Interviewer: The target is a RelE/StbE family type II toxin-antitoxin mRNA interferase toxin from Lactobacillaceae.

Target sequence: MYNIKTTKLFDKRFANLGKYFLLSNDEIKEATEAIKYSIVELQQNGVLPDEYDDHVLEDEPWTGFNEYHVLDDLLVIYYRVDKKKNLRFTTITTHRELRKGNLD

Starting minibinder sequence: QASLSKEEMVEKISKHSDDGDDLKALANSGSAKDAKELFKTVMKKLKKQGNSKEAKRARRLLRILFFKIMKELKKQ

Co-folded model of the target and the binder:
């Protein structure tokens, strides 16, 4: 079982999705559930099923981070410390924000 | 934050497949064994629909629904 750690940025955005992202009320509900249960799956299994499109980013400045989808253009960024079975949840973001390299 | 009801999830998933009866049966499952079998059946059917963003969304919603039902069954 993996240990989950989150940043202050992740916690702030997760608690306030509607403040940071242009989402309908339905999309906020769906994203909240998808984030919650994707973390449960990662904690229990160490991997996500294919529909999340979880993959390792290969481009600077995000080389080595993992990215997966919880809505069409809403992404979770985390990284793995596999030796310690730790997962560090860095932020919730969009493709546009990620391309700018601005995670903080 | 607000959450999706089981009924809302069944409705959203049903927009992408003709699995409405199986989804309702899953949402109302009384045993973990039945819930797991229904989940596998519906997930298999959804995977045959390909990997469009809409198809992947339906599969994510199905997993959320399954987790909620398994959580409810653990309380019993």
């Amino acid at each position: 079982m993996y240990n989950i750690k989150t940043t202050k940025l992740f916690d702030k955005r997760f608690a306030n999705l509607g403040k940071y992202f242009l989402l309908s009320n339905d999309e906020i509900k769906e994203a909240t559930e998808a984030i919650k249960y994707s973390i449960v799956e990662l904690q229990q299994n160490g991997v996500l099923p294919d529909e999340y499109d979880d993959h390792v980013l290969e481009d600077e400045p995000w080389t080595g981070f993992n990215e997966y989808h919880v809505l069409d253009d809403l992404l979770v960024i985390y990284y793995r410390v596999d030796k310690k079975k730790n997962l560090r949840f860095t932020t919730i973001t969009t493709h546009r924000e990620l391309r700018k390299g601005n995670l903080d | 934050q607000a959450s999706l009801s089981k009924e809302e999830m069944v409705e959203k998933i049903s927009k992408h497949s003709d699995d409405g009866d199986d989804l309702k049966a899953l949402a109302n499952s009384g045993s973990a064994k039945d819930a797991k079998e229904l989940f596998k059946t519906v997930m298999k059917k959804l995977k045959k629909q390909g990997n469009s963003k809409e198809a992947k969304r339906a599969r994510r919603l199905l997993r959320i629904l399954f987790f909620k039902i398994m959580k409810e069954l653990k309380k019993q």

Designer: All structures and outcomes here are computed predictions, not measurements, and real binding may differ.

Interviewer: Suppose someone mutates the binder's leucine 61 to methionine. Is that an upgrade?

Designer: No, the prediction is more of a wash. Either side chain rests against the target's Glu30, so one hydrophobic residue seems to stand in for the other. The starting design remains the parent, the best so far.

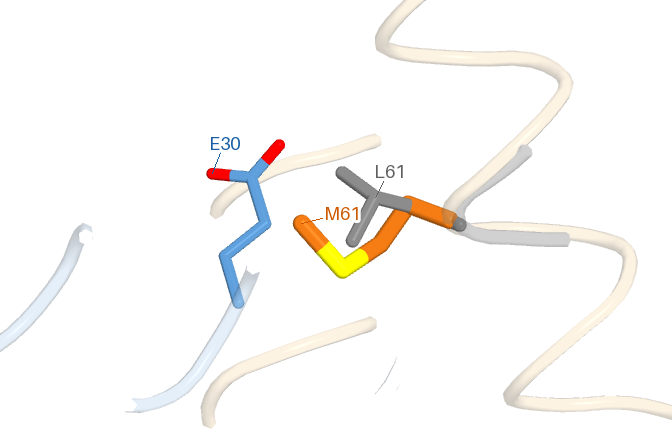
Leucine 61 to methionine, with the old side chain in gray, the new one in orange and the target's Glu30 in blue. Only one of the repeated predictions is pictured each time, with dashes for its possible hydrogen bonds; a bond that most other predictions lack is treated as absent in the text.

Interviewer: Does lysine 53 to proline make a stronger binder than the parent, or a weaker one?

Designer: Neither; it is predicted to bind equivalently and is not kept. Lysine forms a salt bridge with the target's Asp72, which proline only grazes. That bridge appears dispensable.

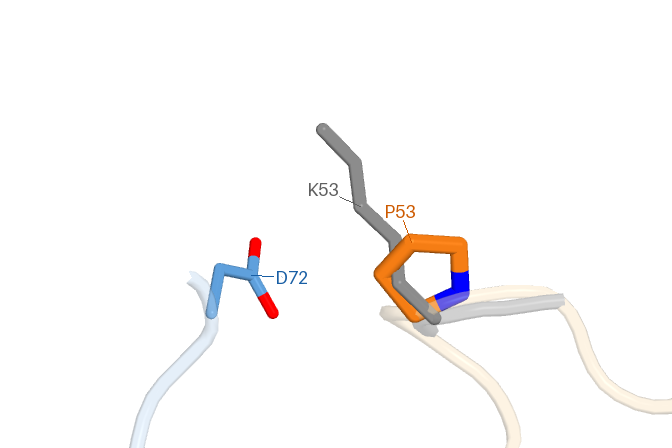
Lysine 53 to proline, beside the target's Asp72.

Interviewer: How does binding shift, if at all, with arginine 57 to phenylalanine plus arginine 63 to lysine?

Designer: Predicted binding shifts sharply downward. In the parent, Arg57 pairs with the target's Glu30, and Arg63 with its Glu51. This candidate has no reliable placement on the target, so I cannot describe new contacts or blame either mutation alone.

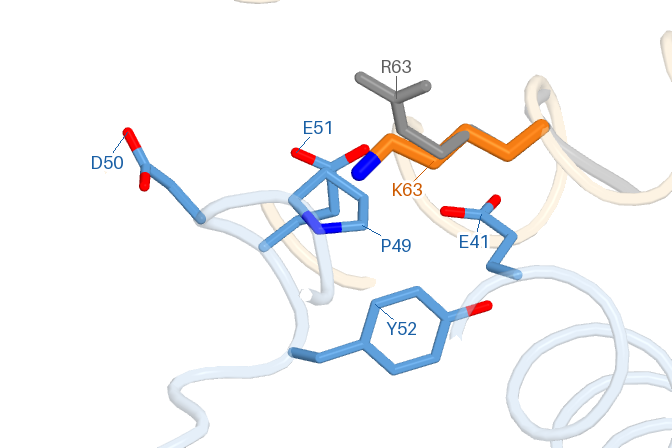
Arginine 63 to lysine, overlaid on the parent's pose, with the target's Pro49, Glu51 and Tyr52.

Interviewer: Would arginine 60 to lysine bind less well than the parent?

Designer: Yes, far less well in the prediction. The binder's Arg60, in helix 4, lies against the target's Glu51 and Tyr52 and hydrogen-bonds to the Glu51 backbone. With lysine, no convincing bound arrangement emerges. Since the charge is preserved, arginine's reach and flat, hydrogen-bonding guanidinium group probably matter.

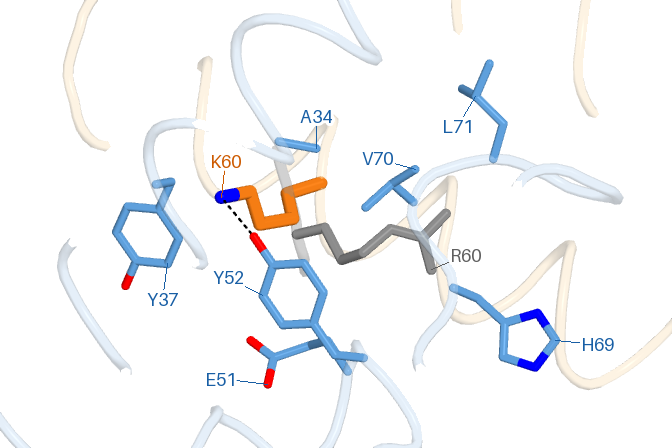
Arginine 60 to lysine, with target residues including Glu51, Tyr52 and Leu71.

Interviewer: With arginine 63 to serine, is binding increased, decreased or unchanged?

Designer: Essentially unchanged, as modelled, so the parent stays. Serine gives up the target's Pro49, touches its Tyr37 and replaces the Glu51 salt bridge with a hydrogen bond. This helix 4 position apparently needs no positive charge.

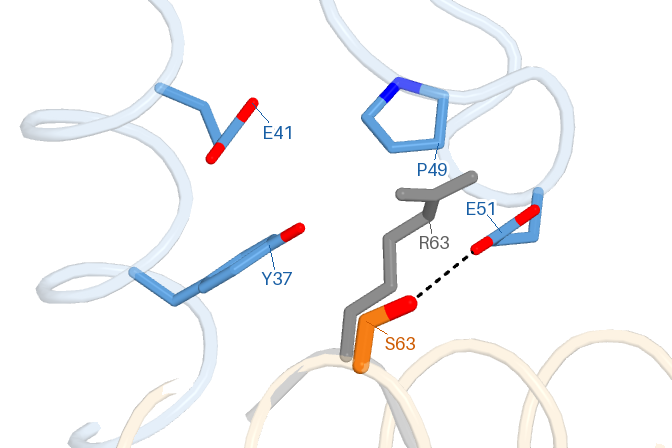
Arginine 63 to serine, with the target's Tyr37, Glu41, Pro49 and Glu51.

Interviewer: Were the binder to carry alanine 2 to asparagine, how would it fare?

Designer: Better, by the prediction, and this candidate becomes the parent. In the binder's opening loop, alanine touches the target's Lys29, whereas asparagine meets Thr32. The longer, polar side chain may suit that helix surface. Elsewhere, the binder's Phe67 trades the target's Glu41 for Val40, a more natural hydrophobic partner.

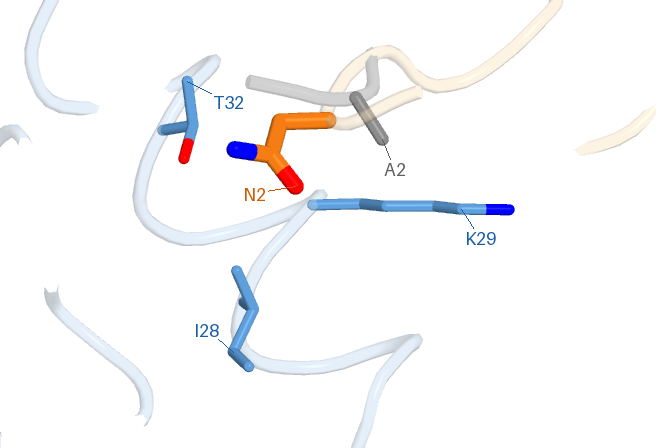
Alanine 2 to asparagine, with the target's Ile28, Lys29 and Thr32.

Interviewer: Suppose the mutation is methionine 9 to leucine. Is that an upgrade?

Designer: Yes, a predicted upgrade, and it is carried forward. Neither residue at this helix 1 position makes lasting contact with the target, so the contacts do not explain the gain.

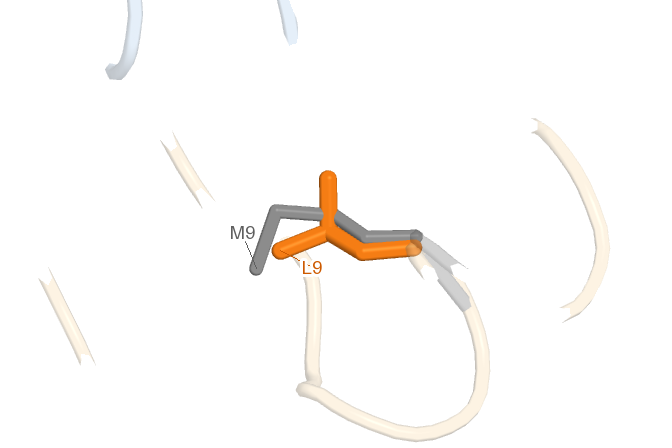
Methionine 9 to leucine, with no target residue near enough to show.

Interviewer: Which describes leucine 4 to phenylalanine plus arginine 63 to phenylalanine: stronger or weaker?

Designer: A stronger binder is expected, and this is the new parent. In the loop, Phe4 keeps leucine's contacts with the target's Lys29 and Glu30 and the backbone hydrogen bond to Glu33, and also reaches Asp26. The binder's Phe63 loses the bridge to the target's Glu51 but stays against Tyr37 and Pro49, rings that plausibly suit an aromatic neighbour. The binder's Ser3 now touches the target's Glu33, and its Arg60 pairs with the target's Asp72. Neither mutation can take the credit alone.

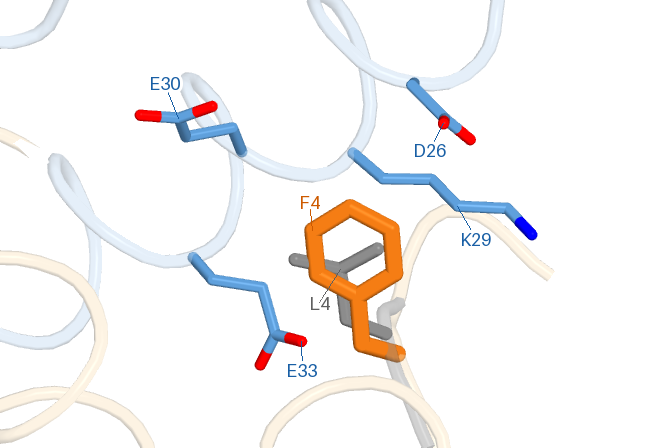
Leucine 4 to phenylalanine, with the target's Asp26, Lys29, Glu30 and Glu33.

Interviewer: Can you tell me how binding shifts, if at all, with isoleucine 64 to valine?

Designer: It doesn't shift appreciably in the prediction, and isoleucine stays. Isoleucine spans the target's Glu33 and Ala34, while the shorter valine reaches only Glu33. The salt bridges from the binder's Glu8 and Arg60 also drop out, apparently at little cost.

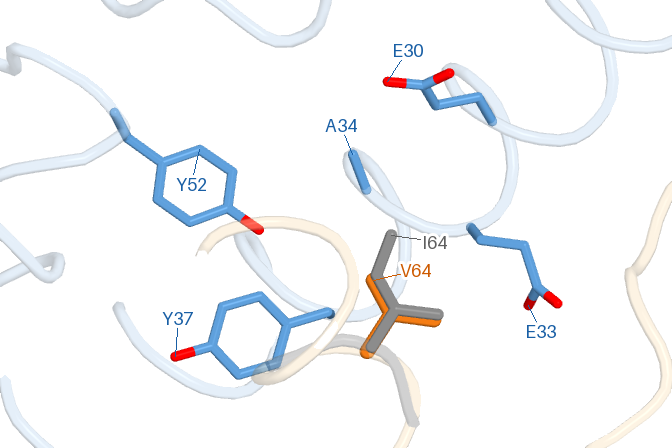
Isoleucine 64 to valine, with target residues including Glu33, Ala34 and Tyr37.

Interviewer: Would lysine 6 to asparagine bind less well than the parent?

Designer: No, it is expected to bind about as well, and is not adopted. Neither side chain engages the target steadily from helix 1, which may be why removing the charge matters little.

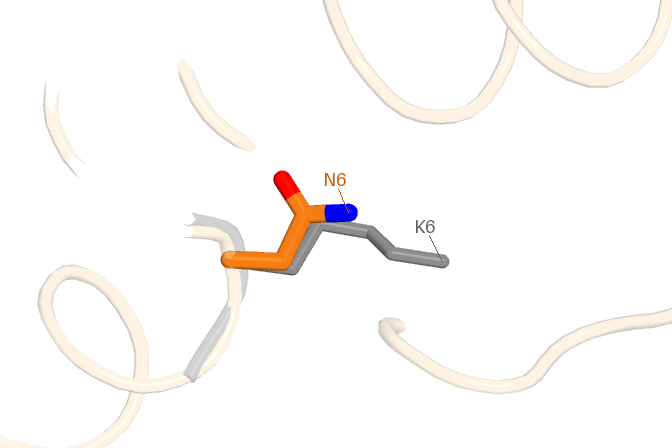
Lysine 6 to asparagine, with no target residue close enough to draw.

Interviewer: How would you classify the effect of phenylalanine 66 to tyrosine?

Designer: Computed binding is unchanged, and so is the parent. Although this position is in helix 4, neither ring has a consistent target partner, so the added hydroxyl seems to offer nothing.

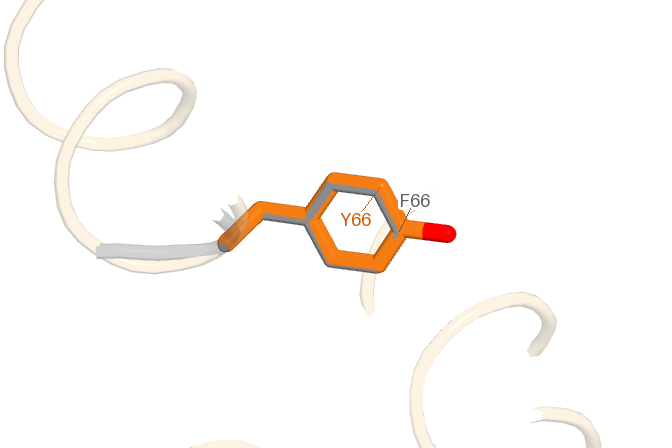
Phenylalanine 66 to tyrosine, with no target residue within drawing range.

Interviewer: Were the binder to carry phenylalanine 67 to leucine, how would it compare?

Designer: Likely far worse than the parent, according to the model. Phenylalanine covers the target's Tyr37 and Val40; leucine keeps Tyr37 but exchanges Val40 for Glu41. Along helix 4, the binder's Phe63 loses Tyr37 while Ile64 and Lys68 pick it up. Hydrophobicity alone seems insufficient here.

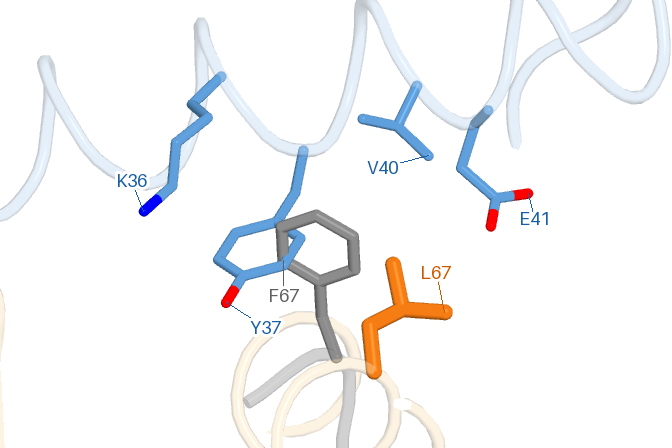
Phenylalanine 67 to leucine, with the target's Lys36, Tyr37, Val40 and Glu41.

Interviewer: Suppose someone combines phenylalanine 4 to tyrosine with glutamate 8 to arginine. Is that an upgrade?

Designer: No, a predicted downgrade. Tyrosine hydrogen-bonds to the backbone of the target's Asp26, where phenylalanine simply rests against that residue, and keeps the other contacts. In helix 1, the binder's Glu8 pairs with the target's Lys29, while Arg8 pairs with Asp26. The new polar contacts may not repay what they replace, but the mutations' effects cannot be separated.

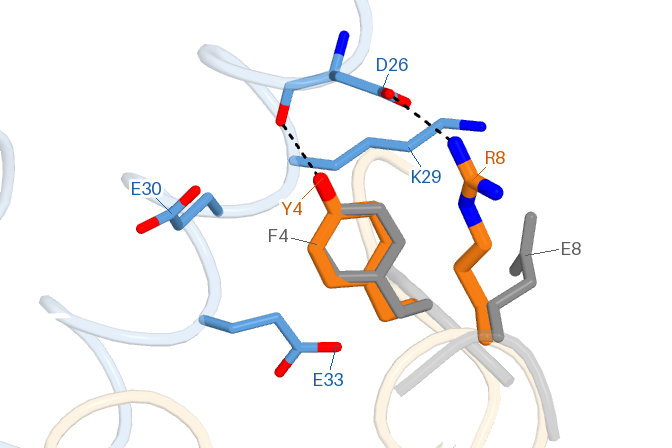
Phenylalanine 4 to tyrosine and glutamate 8 to arginine, with the target's Asp26, Lys29, Glu30 and Glu33.

Interviewer: Is the candidate with phenylalanine 67 to methionine stronger or weaker than the parent?

Designer: Much weaker, as modelled. Like leucine, methionine holds the target's Tyr37 but loses Val40. The binder's Phe63 again leaves Tyr37, now for the target's Glu41 and Tyr52, and the target's Asp72 switches its salt bridge from the binder's Arg60 to Lys53. A flexible chain apparently cannot replace the broad, rigid ring.

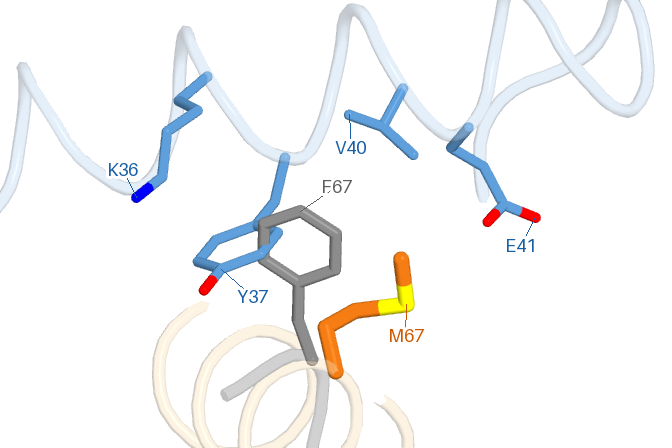
Phenylalanine 67 to methionine, with the target's Lys36, Tyr37, Val40 and Glu41.

Interviewer: How does binding shift, if at all, with leucine 61 to arginine plus phenylalanine 67 to isoleucine?

Designer: It shifts steeply downward in the prediction. Arg61 keeps leucine's contact with the target's Glu30 and adds a salt bridge to it. But Ile67 holds only the target's Tyr37, losing Val40, and the binder's Phe63 slips off Tyr37 once more. That echoes the other position 67 candidates, so I suspect the missing ring, though Arg61 is not tested alone.

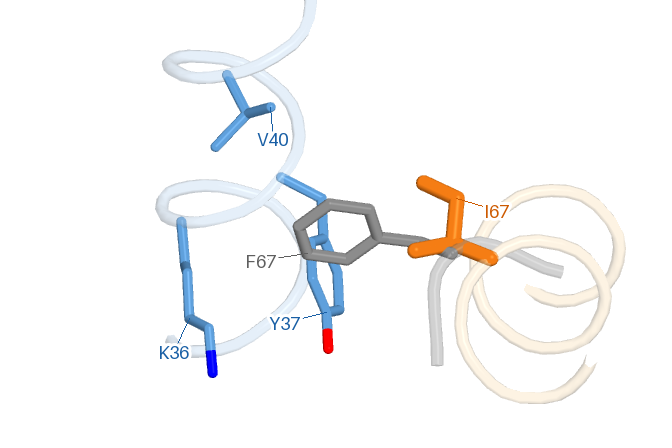
Phenylalanine 67 to isoleucine, with the target's Lys36, Tyr37 and Val40.

Interviewer: Would serine 3 to threonine bind less well than the parent?

Designer: No, about as well by prediction, so serine stays. Both small hydroxyl residues sit against the target's Glu33 from the binder's loop, and the extra methyl group finds no new partner.

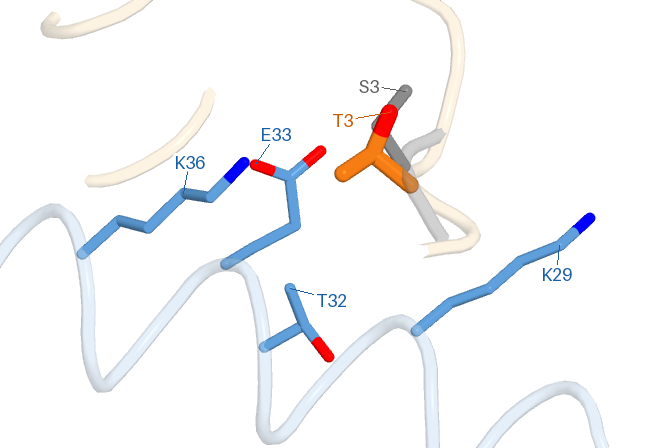
Serine 3 to threonine, with the target's Lys29, Thr32, Glu33 and Lys36.

Interviewer: Which design comes out best overall?

Designer: The one carrying alanine 2 to asparagine, leucine 4 to phenylalanine, methionine 9 to leucine and arginine 63 to phenylalanine. It is predicted to bind far better than the start, with a confidently modelled interface.

Its sequence: QNSFSKEELVEKISKHSDDGDDLKALANSGSAKDAKELFKTVMKKLKKQGNSKEAKRARRLLFILFFKIMKELKKQ

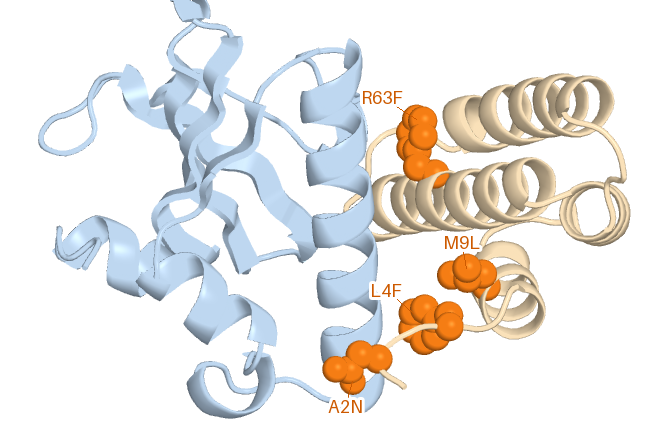
The final complex, with the target in pale blue, the binder in pale orange and side chains that differ from the start as orange spheres.

Interviewer: What does this target want from a binder?

Designer: The predictions favor a helix that combines aromatic packing with positive charge. The clearest preferences are arginine at binder position 60, against the target's Glu51 and Tyr52, and phenylalanine at 67, across its Tyr37 and Val40. Between them, the binder's Phe63 and Ile64 add hydrophobic contact, with valine tolerated at 64. Its Lys12, Arg57, Arg59 and Lys68 meet the target's acidic Asp26, Glu30, Glu51 and Glu33, respectively. Near the binder's N-terminus, the predictions favor Asn2, Leu9 and Phe4, the last assessed only alongside Phe63.

They argue against lysine at 60, nonaromatic replacements at 67, and the pairings of Phe57 with Lys63 and Tyr4 with Arg8. At positions 60 and 67, matching charge or hydrophobicity appears insufficient without matching shape.